Swaps in an antibody Fv modelled against an actinomycete glutathione S-transferase

The binder covers a surface of glutathione S-transferase from Actinomycetes that is built mostly of loops, with helix and strand also contributing, and that mixes nonpolar and charged side chains. All structures here are computed, as is every verdict on whether a swap helps, harms or preserves binding; none is measured.

Target: MTLQHIALESDWQAAQATGTYPISTRGRLIAEEGFMHCSGSPEQRGGVVSRFYADVTEPLLVLTLDEQALAAHGLDVRYEPAVLGGDELFPHVYGGDLPVGCVSQVDPLER

Starting Fv: VH: EVQLVESGGGLVQPGRSLRLSCAASGFISPYSSMNWVRQAPGKGLEWVSGINLWDGRISYADSVQGRFTISRDNGKNSLYLQMNSLRAEDTALYFCAKQSLLRRPGKSFDVWGQGTMVTVSS VL: QSELTQPRSVSGSPGQSVTISCTGSSSNIGAGMPVHWYQQHPGKAPKLLISGDDERPSGVPDRFSGSKSGNTASLTISGLQAEDEADYYCQSYDDSLKYWVFGTGTDVTVL

A model of the two together, with the target as the first chain:
Amino acid sequence: MTLQHIALESDWQAAQATGTYPISTRGRLIAEEGFMHCSGSPEQRGGVVSRFYADVTEPLLVLTLDEQALAAHGLDVRYEPAVLGGDELFPHVYGGDLPVGCVSQVDPLER
Amino acid sequence: EVQLVESGGGLVQPGRSLRLSCAASGFISPYSSMNWVRQAPGKGLEWVSGINLWDGRISYADSVQGRFTISRDNGKNSLYLQMNSLRAEDTALYFCAKQSLLRRPGKSFDVWGQGTMVTVSS
Amino acid sequence: QSELTQPRSVSGSPGQSVTISCTGSSSNIGAGMPVHWYQQHPGKAPKLLISGDDERPSGVPDRFSGSKSGNTASLTISGLQAEDEADYYCQSYDDSLKYWVFGTGTDVTVL
Repeated sequence: MTLQHIALESDWQAAQATGTYPISTRGRLIAEEGFMHCSGSPEQRGGVVSRFYADVTEPLLVLTLDEQALAAHGLDVRYEPAVLGGDELFPHVYGGDLPVGCVSQVDPLER
Repeated sequence: EVQLVESGGGLVQPGRSLRLSCAASGFISPYSSMNWVRQAPGKGLEWVSGINLWDGRISYADSVQGRFTISRDNGKNSLYLQMNSLRAEDTALYFCAKQSLLRRPGKSFDVWGQGTMVTVSS
Repeated sequence: QSELTQPRSVSGSPGQSVTISCTGSSSNIGAGMPVHWYQQHPGKAPKLLISGDDERPSGVPDRFSGSKSGNTASLTISGLQAEDEADYYCQSYDDSLKYWVFGTGTDVTVL
């Protein structure tokens, strides 16, 4: 099972300068949401791209998260519905903004 | 920031039809529902209809079921309300409103348009 | 009748506190459904004031607070100001009817 997040390239570049990545989902900070929205499968990731990024022409990245690194930084992964009343469970990362060291792989999103 | 602008209101006779539009500017999160809420002159707020952007489910208040149809156009970022068989009691200011489906702010109606007036009178 | 009951009006002098009650039933507030509050100035659209019983969205002054107990929610405006003169509506979900219900509305007058 792969834990991944779709990011704007510009947001990831900014995070490398500050050491932490603050975005939960398009248009919303982790501080506002209380957790980071993630995907646990290629199907979930594809759904995020189609639902959230269909109109976005800027470069997108797939960030792969290391669950052991998350735990070492005091962050935990909970599987929960993405929306209230939803049936499908998505991984959410709790505990604050994401340290860049928790990202084990960065790939361009081809579409 | 999201802004909503309604249009299509007017004066119509009972039994006739009218189609309302709501144009959205800015990004509407798929973690949302889009809704019509109406307010009769001098009265309170009444939820009319909504469409869940996450799963596409549609719902209607009992007072409009079978007469009104909500729809959206994903490509134009627009919400519509087709109102058939209009009655005098449908006279109201009709607001377009975005509802969050996230735990924060917990299914609240967090963005509203200024409304479009529908008057049903002979 | 699927509406929440509020007092028709309340009034207070500048600097005083006023409290608006919102009473529902065992199928909505009494079932634990969240209560939201909206402020509406004359001729204007409603604005979200309190969400999820007691949370203030960004930009809402801290003199507005909410609480809930049993079938009743309350909105308190402390340090009442002239701009607080408006109509106030509560809102919840009715689990029996399966749709959204608003309160009857309260007109707040600043003396």

Numbering is sequential along each chain. Binder residues carry VH or VL, and unprefixed residues are the target's. Initially, VH Tyr31 and VH Trp54 share Phe52, Ala82 and Val83, while VH Leu101 rests on Val83 and forms a main-chain hydrogen bond with Leu84. Each mutant is made from, and compared with, the running best.

The first mutant, VH Y31F with VH S108T, is predicted to strengthen binding and becomes the running best. In CDR-H1, VH Phe31 keeps the tyrosine's packing but gives up its hydrogen bond to His37. VH position 108, in CDR-H3, makes no steady contact before or after. The site may prefer a less polar ring, though neither swap is isolated.

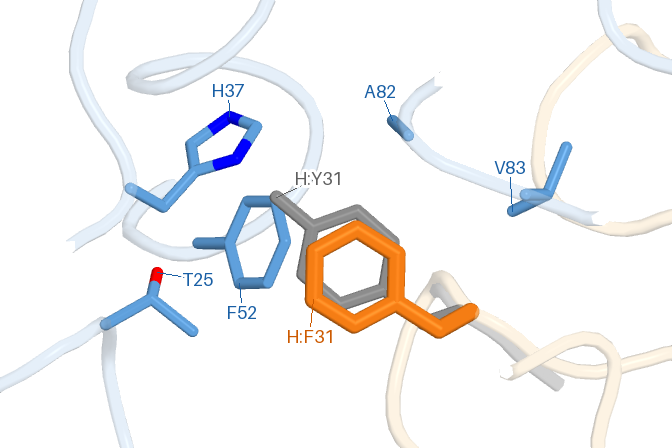
VH Y31F beside Thr25, His37 and Phe52, with the old side chain gray, the new orange and target residues blue. Each close-up shows one of several predicted models, with close polar atoms joined by dashes; the description keeps to bonds found in a majority of the models.

Combining VH F27R, L101G and L102Y greatly lowers predicted affinity. No reliable pose emerges, so the cause is uncertain, but the swaps remove the side chains that lay against Arg26 and Phe52 (VH Phe27) and Val83 (VH Leu101).

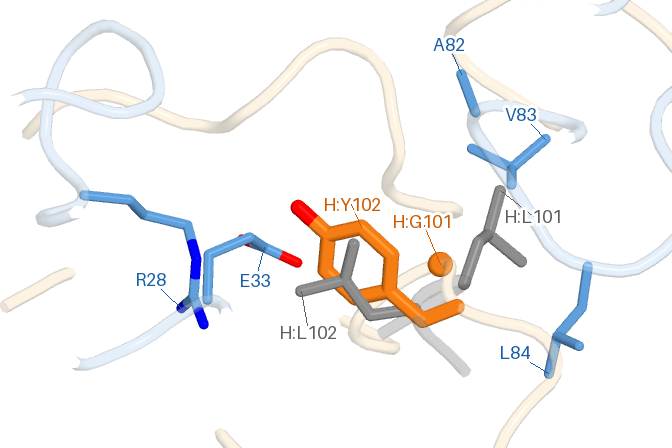
VH L101G and L102Y, overlaid on the earlier pose, near Arg28, Val83 and Leu84.

VH R103E alone is far inferior by the score. The CDR-H3 arginine lies against Leu84, which glutamate only grazes. Lost packing and reversed charge may both contribute.

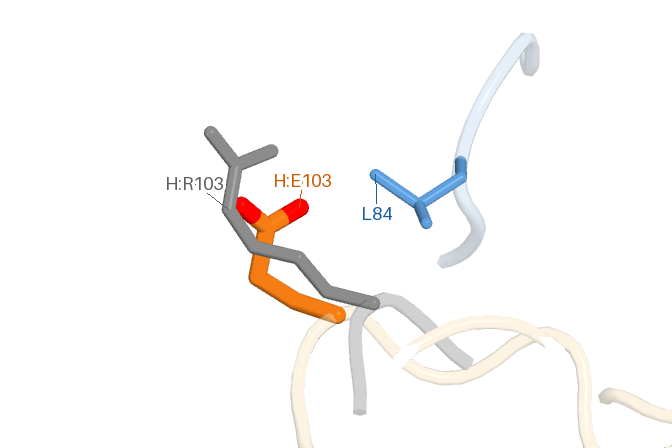
VH R103E beside Leu84.

With VH W54F, D55Y and F109R, predicted binding is greatly improved, and all three are carried forward. In CDR-H2, VH Phe54 retains the tryptophan's contacts with Arg51, Phe52, Ala82, Val83 and Phe90. VH Tyr55 meets Val83 and hydrogen-bonds to Glu88, where aspartate had no steady partner. VH position 109 stays out of contact. The pose shifts, bringing VL Pro34 and VL Tyr93 onto Leu84. Broader nonpolar coverage plausibly helps, but no single swap can be credited.

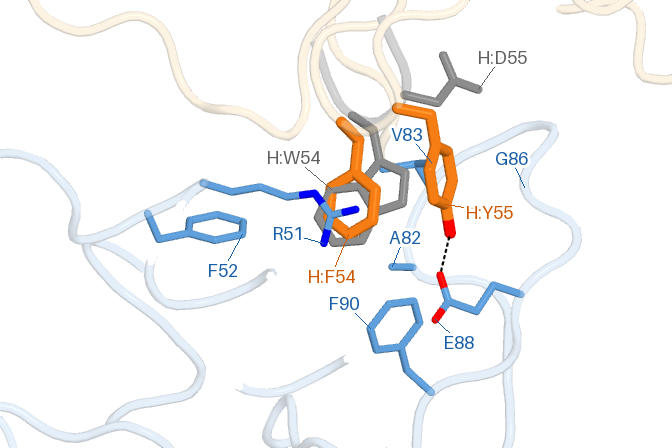
VH W54F and D55Y among Arg51, Phe52, Val83, Glu88 and Phe90.

VH Y55R with VH L102K is predicted to weaken binding. Both new residues form salt bridges, VH Arg55 with Glu88 and VH Lys102 with Glu33. However, the arginine loses the tyrosine's packing on Val83 and sits near the like-charged Arg51, which may outweigh those gains.

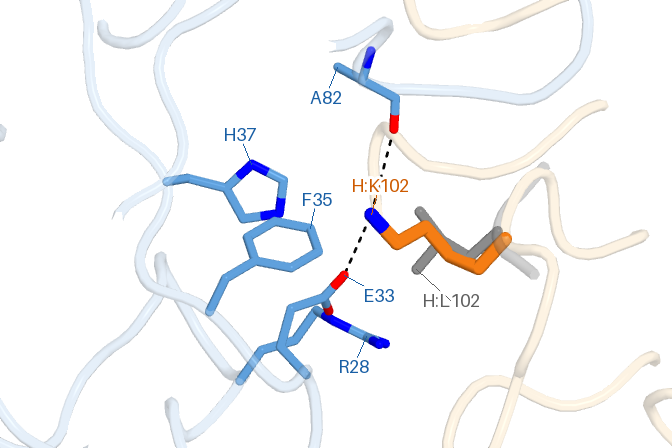
VH L102K near Arg28, Glu33, His37 and Ala82.

Predicted affinity is lower for VH R104N with VL Y93S. The asparagine loses the arginine's hydrogen bonds to Arg28 and Glu32, and the small CDR-L3 serine no longer covers Leu84 and Gly85. Either loss could be responsible.

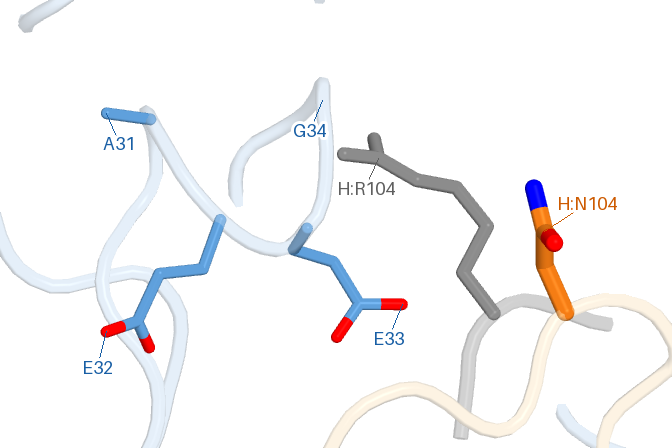
VH R104N near Glu32 and Glu33.

VH S29M with VH F54V sharply reduces predicted binding, and the complex cannot be placed with confidence. VH Ser29 only brushed Phe52, whereas VH Phe54 was well surrounded, so losing the ring is the likelier cause.

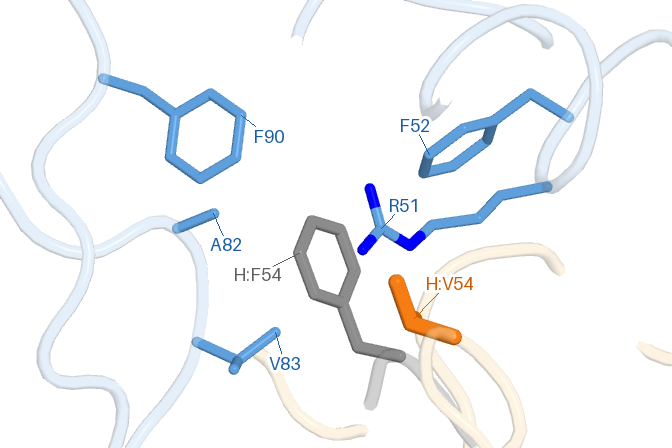
VH F54V, overlaid on the earlier pose, near Arg51, Phe52 and Phe90.

VH F54P by itself gives much lower predicted affinity, again without a dependable pose. Proline removes the aromatic ring and constrains a backbone that had hydrogen-bonded to Arg51, and both effects may matter.

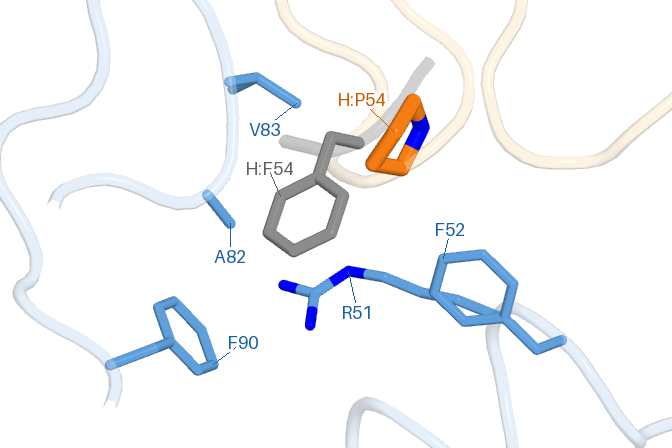
VH F54P, overlaid on the earlier pose, near Arg51, Val83 and Phe90.

The mutant carrying VH P30R, F54I and Y55F is far inferior by the score. The Fv docks differently: VH Arg30 pairs with Asp11, while VH Ile54 and VH Phe55 settle on Ile23. These contacts apparently cannot replace the former ones around Arg51, Phe52 and Val83.

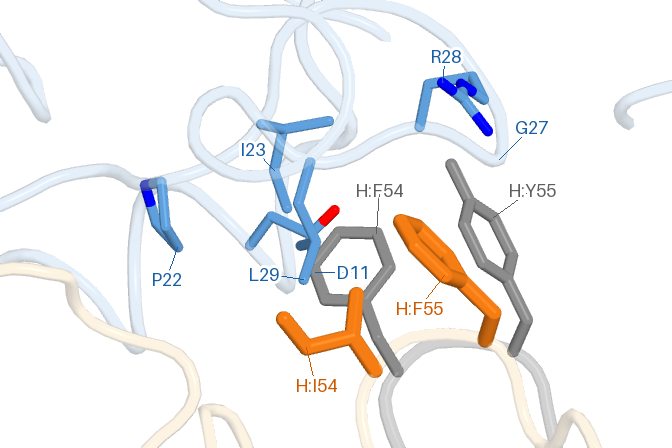
VH F54I and Y55F near Ile23, Gly27 and Leu29, with the old binder overlaid on the new pose.

Reverting with VH F31Y and F54W is predicted to weaken binding. VH Tyr31 regains its hydrogen bond to His37 but leaves Arg28 and Val83, VH Trp54 extends onto His37, and VH Tyr55 loses its bond to Glu88. Together, the larger side chains may fit their shared site less well.

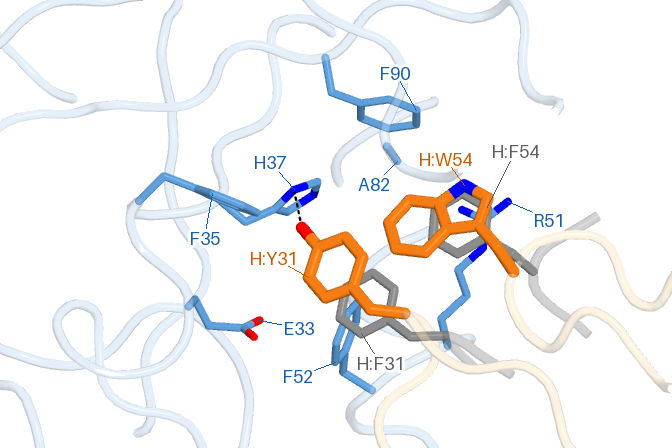
VH F31Y and F54W near His37, Arg51, Phe52 and Phe90.

After VH K107P and VL Y93F, predicted binding is essentially unchanged, and the running best stands. Proline trades a salt bridge with Glu32 for packing against it. VL Phe93 still covers Leu84 and Gly85, suggesting that the ring matters more than the hydroxyl.

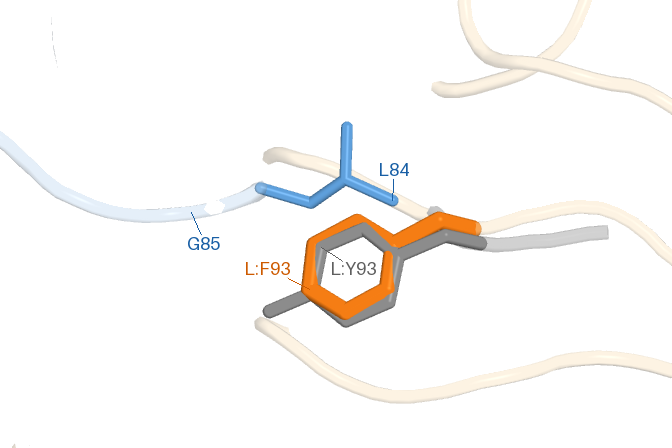
VL Y93F beside Leu84 and Gly85.

Together, VH F31Y, Y55P and L101I are predicted to weaken binding severely. All three replaced residues touched Val83, but without a trustworthy pose the new contacts cannot be read.

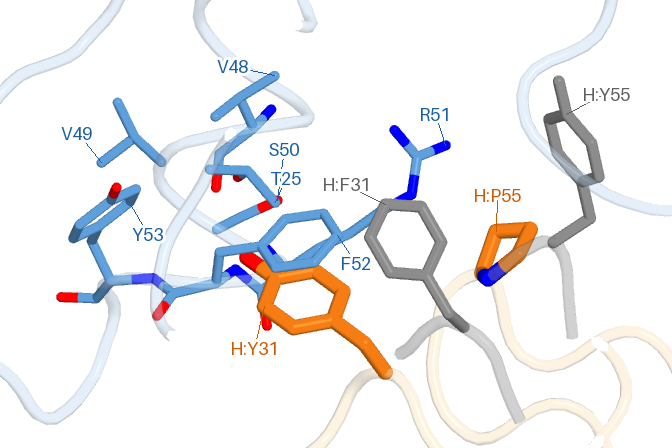
VH F31Y and Y55P, overlaid on the earlier pose, near Thr25, Arg51 and Phe52.

For VH Y55F with VH L102F, predicted affinity is far lower, and the docking is uncertain. The first swap removes the hydroxyl available to Glu88, and the second puts a bulkier group where leucine met Arg28. Their effects cannot be separated.

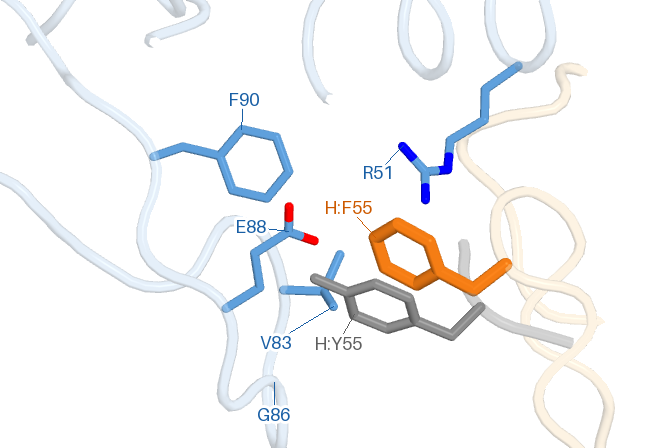
VH Y55F, overlaid on the earlier pose, near Val83 and Glu88.

VH S29N, VH Y55N and VL Y93R greatly reduce predicted binding. The pose shifts, VH Asn29 only skims the target, and neither VH Asn55 nor VL Arg93 finds a steady partner. Stripping both tyrosines from the loop between Val83 and Glu88 is a likely cause.

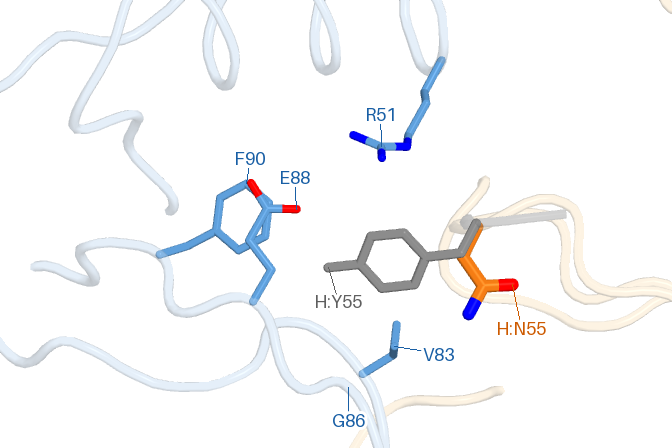
VH Y55N near Val83, Gly86 and Glu88.

The combination of VH Y55N, VH S100F and VL Y93V is far inferior by the score. The same tyrosine contacts disappear, and new packing of VH Phe100 against Arg28 evidently does not compensate.

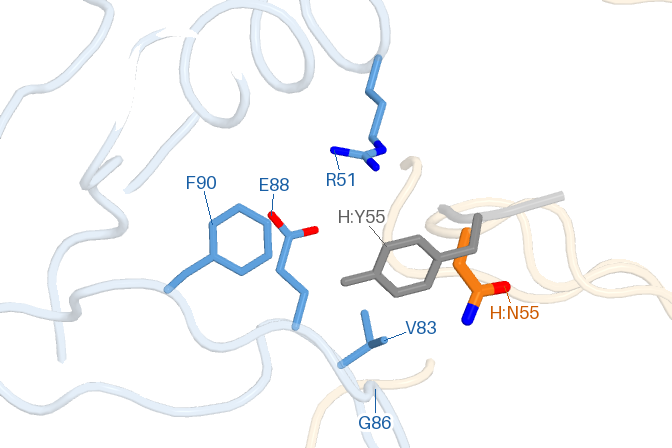
VH Y55N near Arg51, Val83 and Glu88.

VH F31L alone gives higher predicted affinity and becomes the running best. Leucine keeps His37, Phe52 and Val83 but releases Thr25 and Arg28. Elsewhere, VH Asn52 and VH Lys107 gain hydrogen bonds to the backbones of Leu84 and Glu32, respectively, while VL Lys98 leaves Gly85 and VH Tyr55 exchanges its Glu88 bond for packing on Gly86. The smaller nonpolar residue may let neighbouring loops settle more favorably.

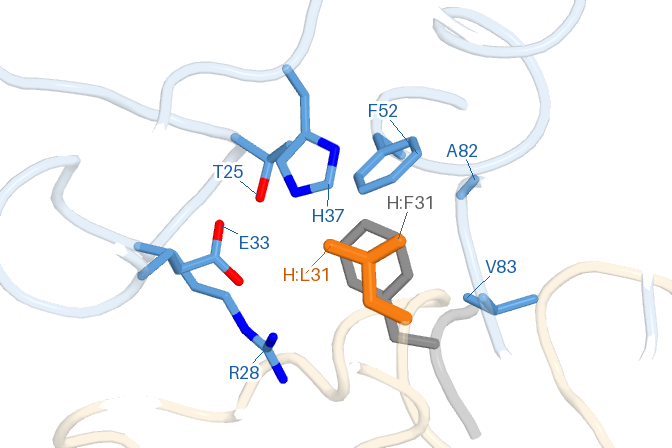
VH F31L among His37, Phe52 and Val83.

VH Y55E is predicted to weaken binding. Glutamate still touches Val83 but not Gly86, and VH Asn52 loses its bond to Leu84, although VL Lys98 regains one to Gly85. A carboxylate probably suits this nonpolar and acidic loop less well than tyrosine does.

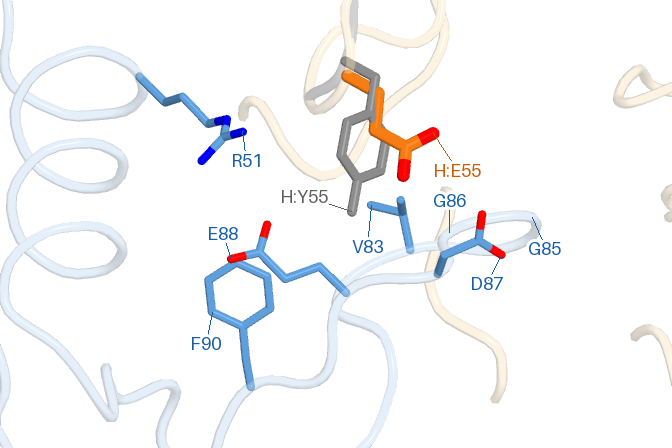
VH Y55E near Val83, Gly86, Asp87 and Glu88.

The best design overall is the VH F31L mutant, which differs from the start by VH Y31L, W54F, D55Y, S108T and F109R. Its predicted binding is far stronger than that of the starting Fv, and its interface is modelled with confidence.

Final Fv: VH: EVQLVESGGGLVQPGRSLRLSCAASGFISPLSSMNWVRQAPGKGLEWVSGINLFYGRISYADSVQGRFTISRDNGKNSLYLQMNSLRAEDTALYFCAKQSLLRRPGKTRDVWGQGTMVTVSS VL: QSELTQPRSVSGSPGQSVTISCTGSSSNIGAGMPVHWYQQHPGKAPKLLISGDDERPSGVPDRFSGSKSGNTASLTISGLQAEDEADYYCQSYDDSLKYWVFGTGTDVTVL

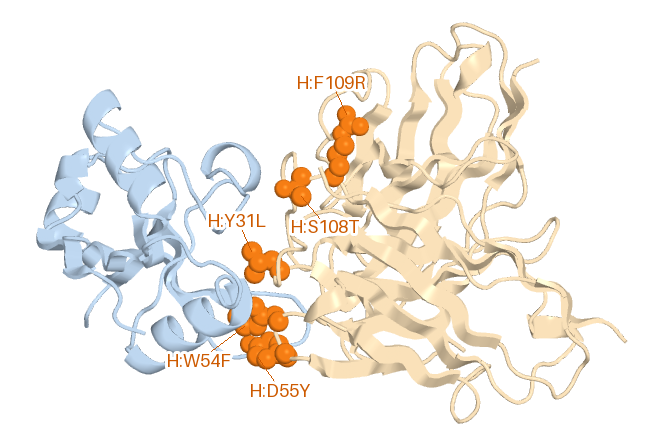
The final complex, with the target pale blue, the binder pale orange and side chains that differ from the start as orange spheres.

The predictions favor a binder that covers the patch around Phe52 and Val83 and holds the adjoining Leu84 loop. VH position 31 does best with a modest nonpolar side chain, leucine over phenylalanine. VH position 54 appears to need an aromatic ring, with phenylalanine in the best design, and VH position 55 favors tyrosine. VH Leu101 supplies packing and a backbone bond at the loop, and a ring at VL position 93, tyrosine or phenylalanine, covers Leu84 and Gly85. Single swaps argue against proline at VH position 54 and glutamate at VH positions 55 and 103. Combined swaps also caution against removing the rings at VH position 55 and VL position 93, or trading nonpolar packing for extra salt bridges.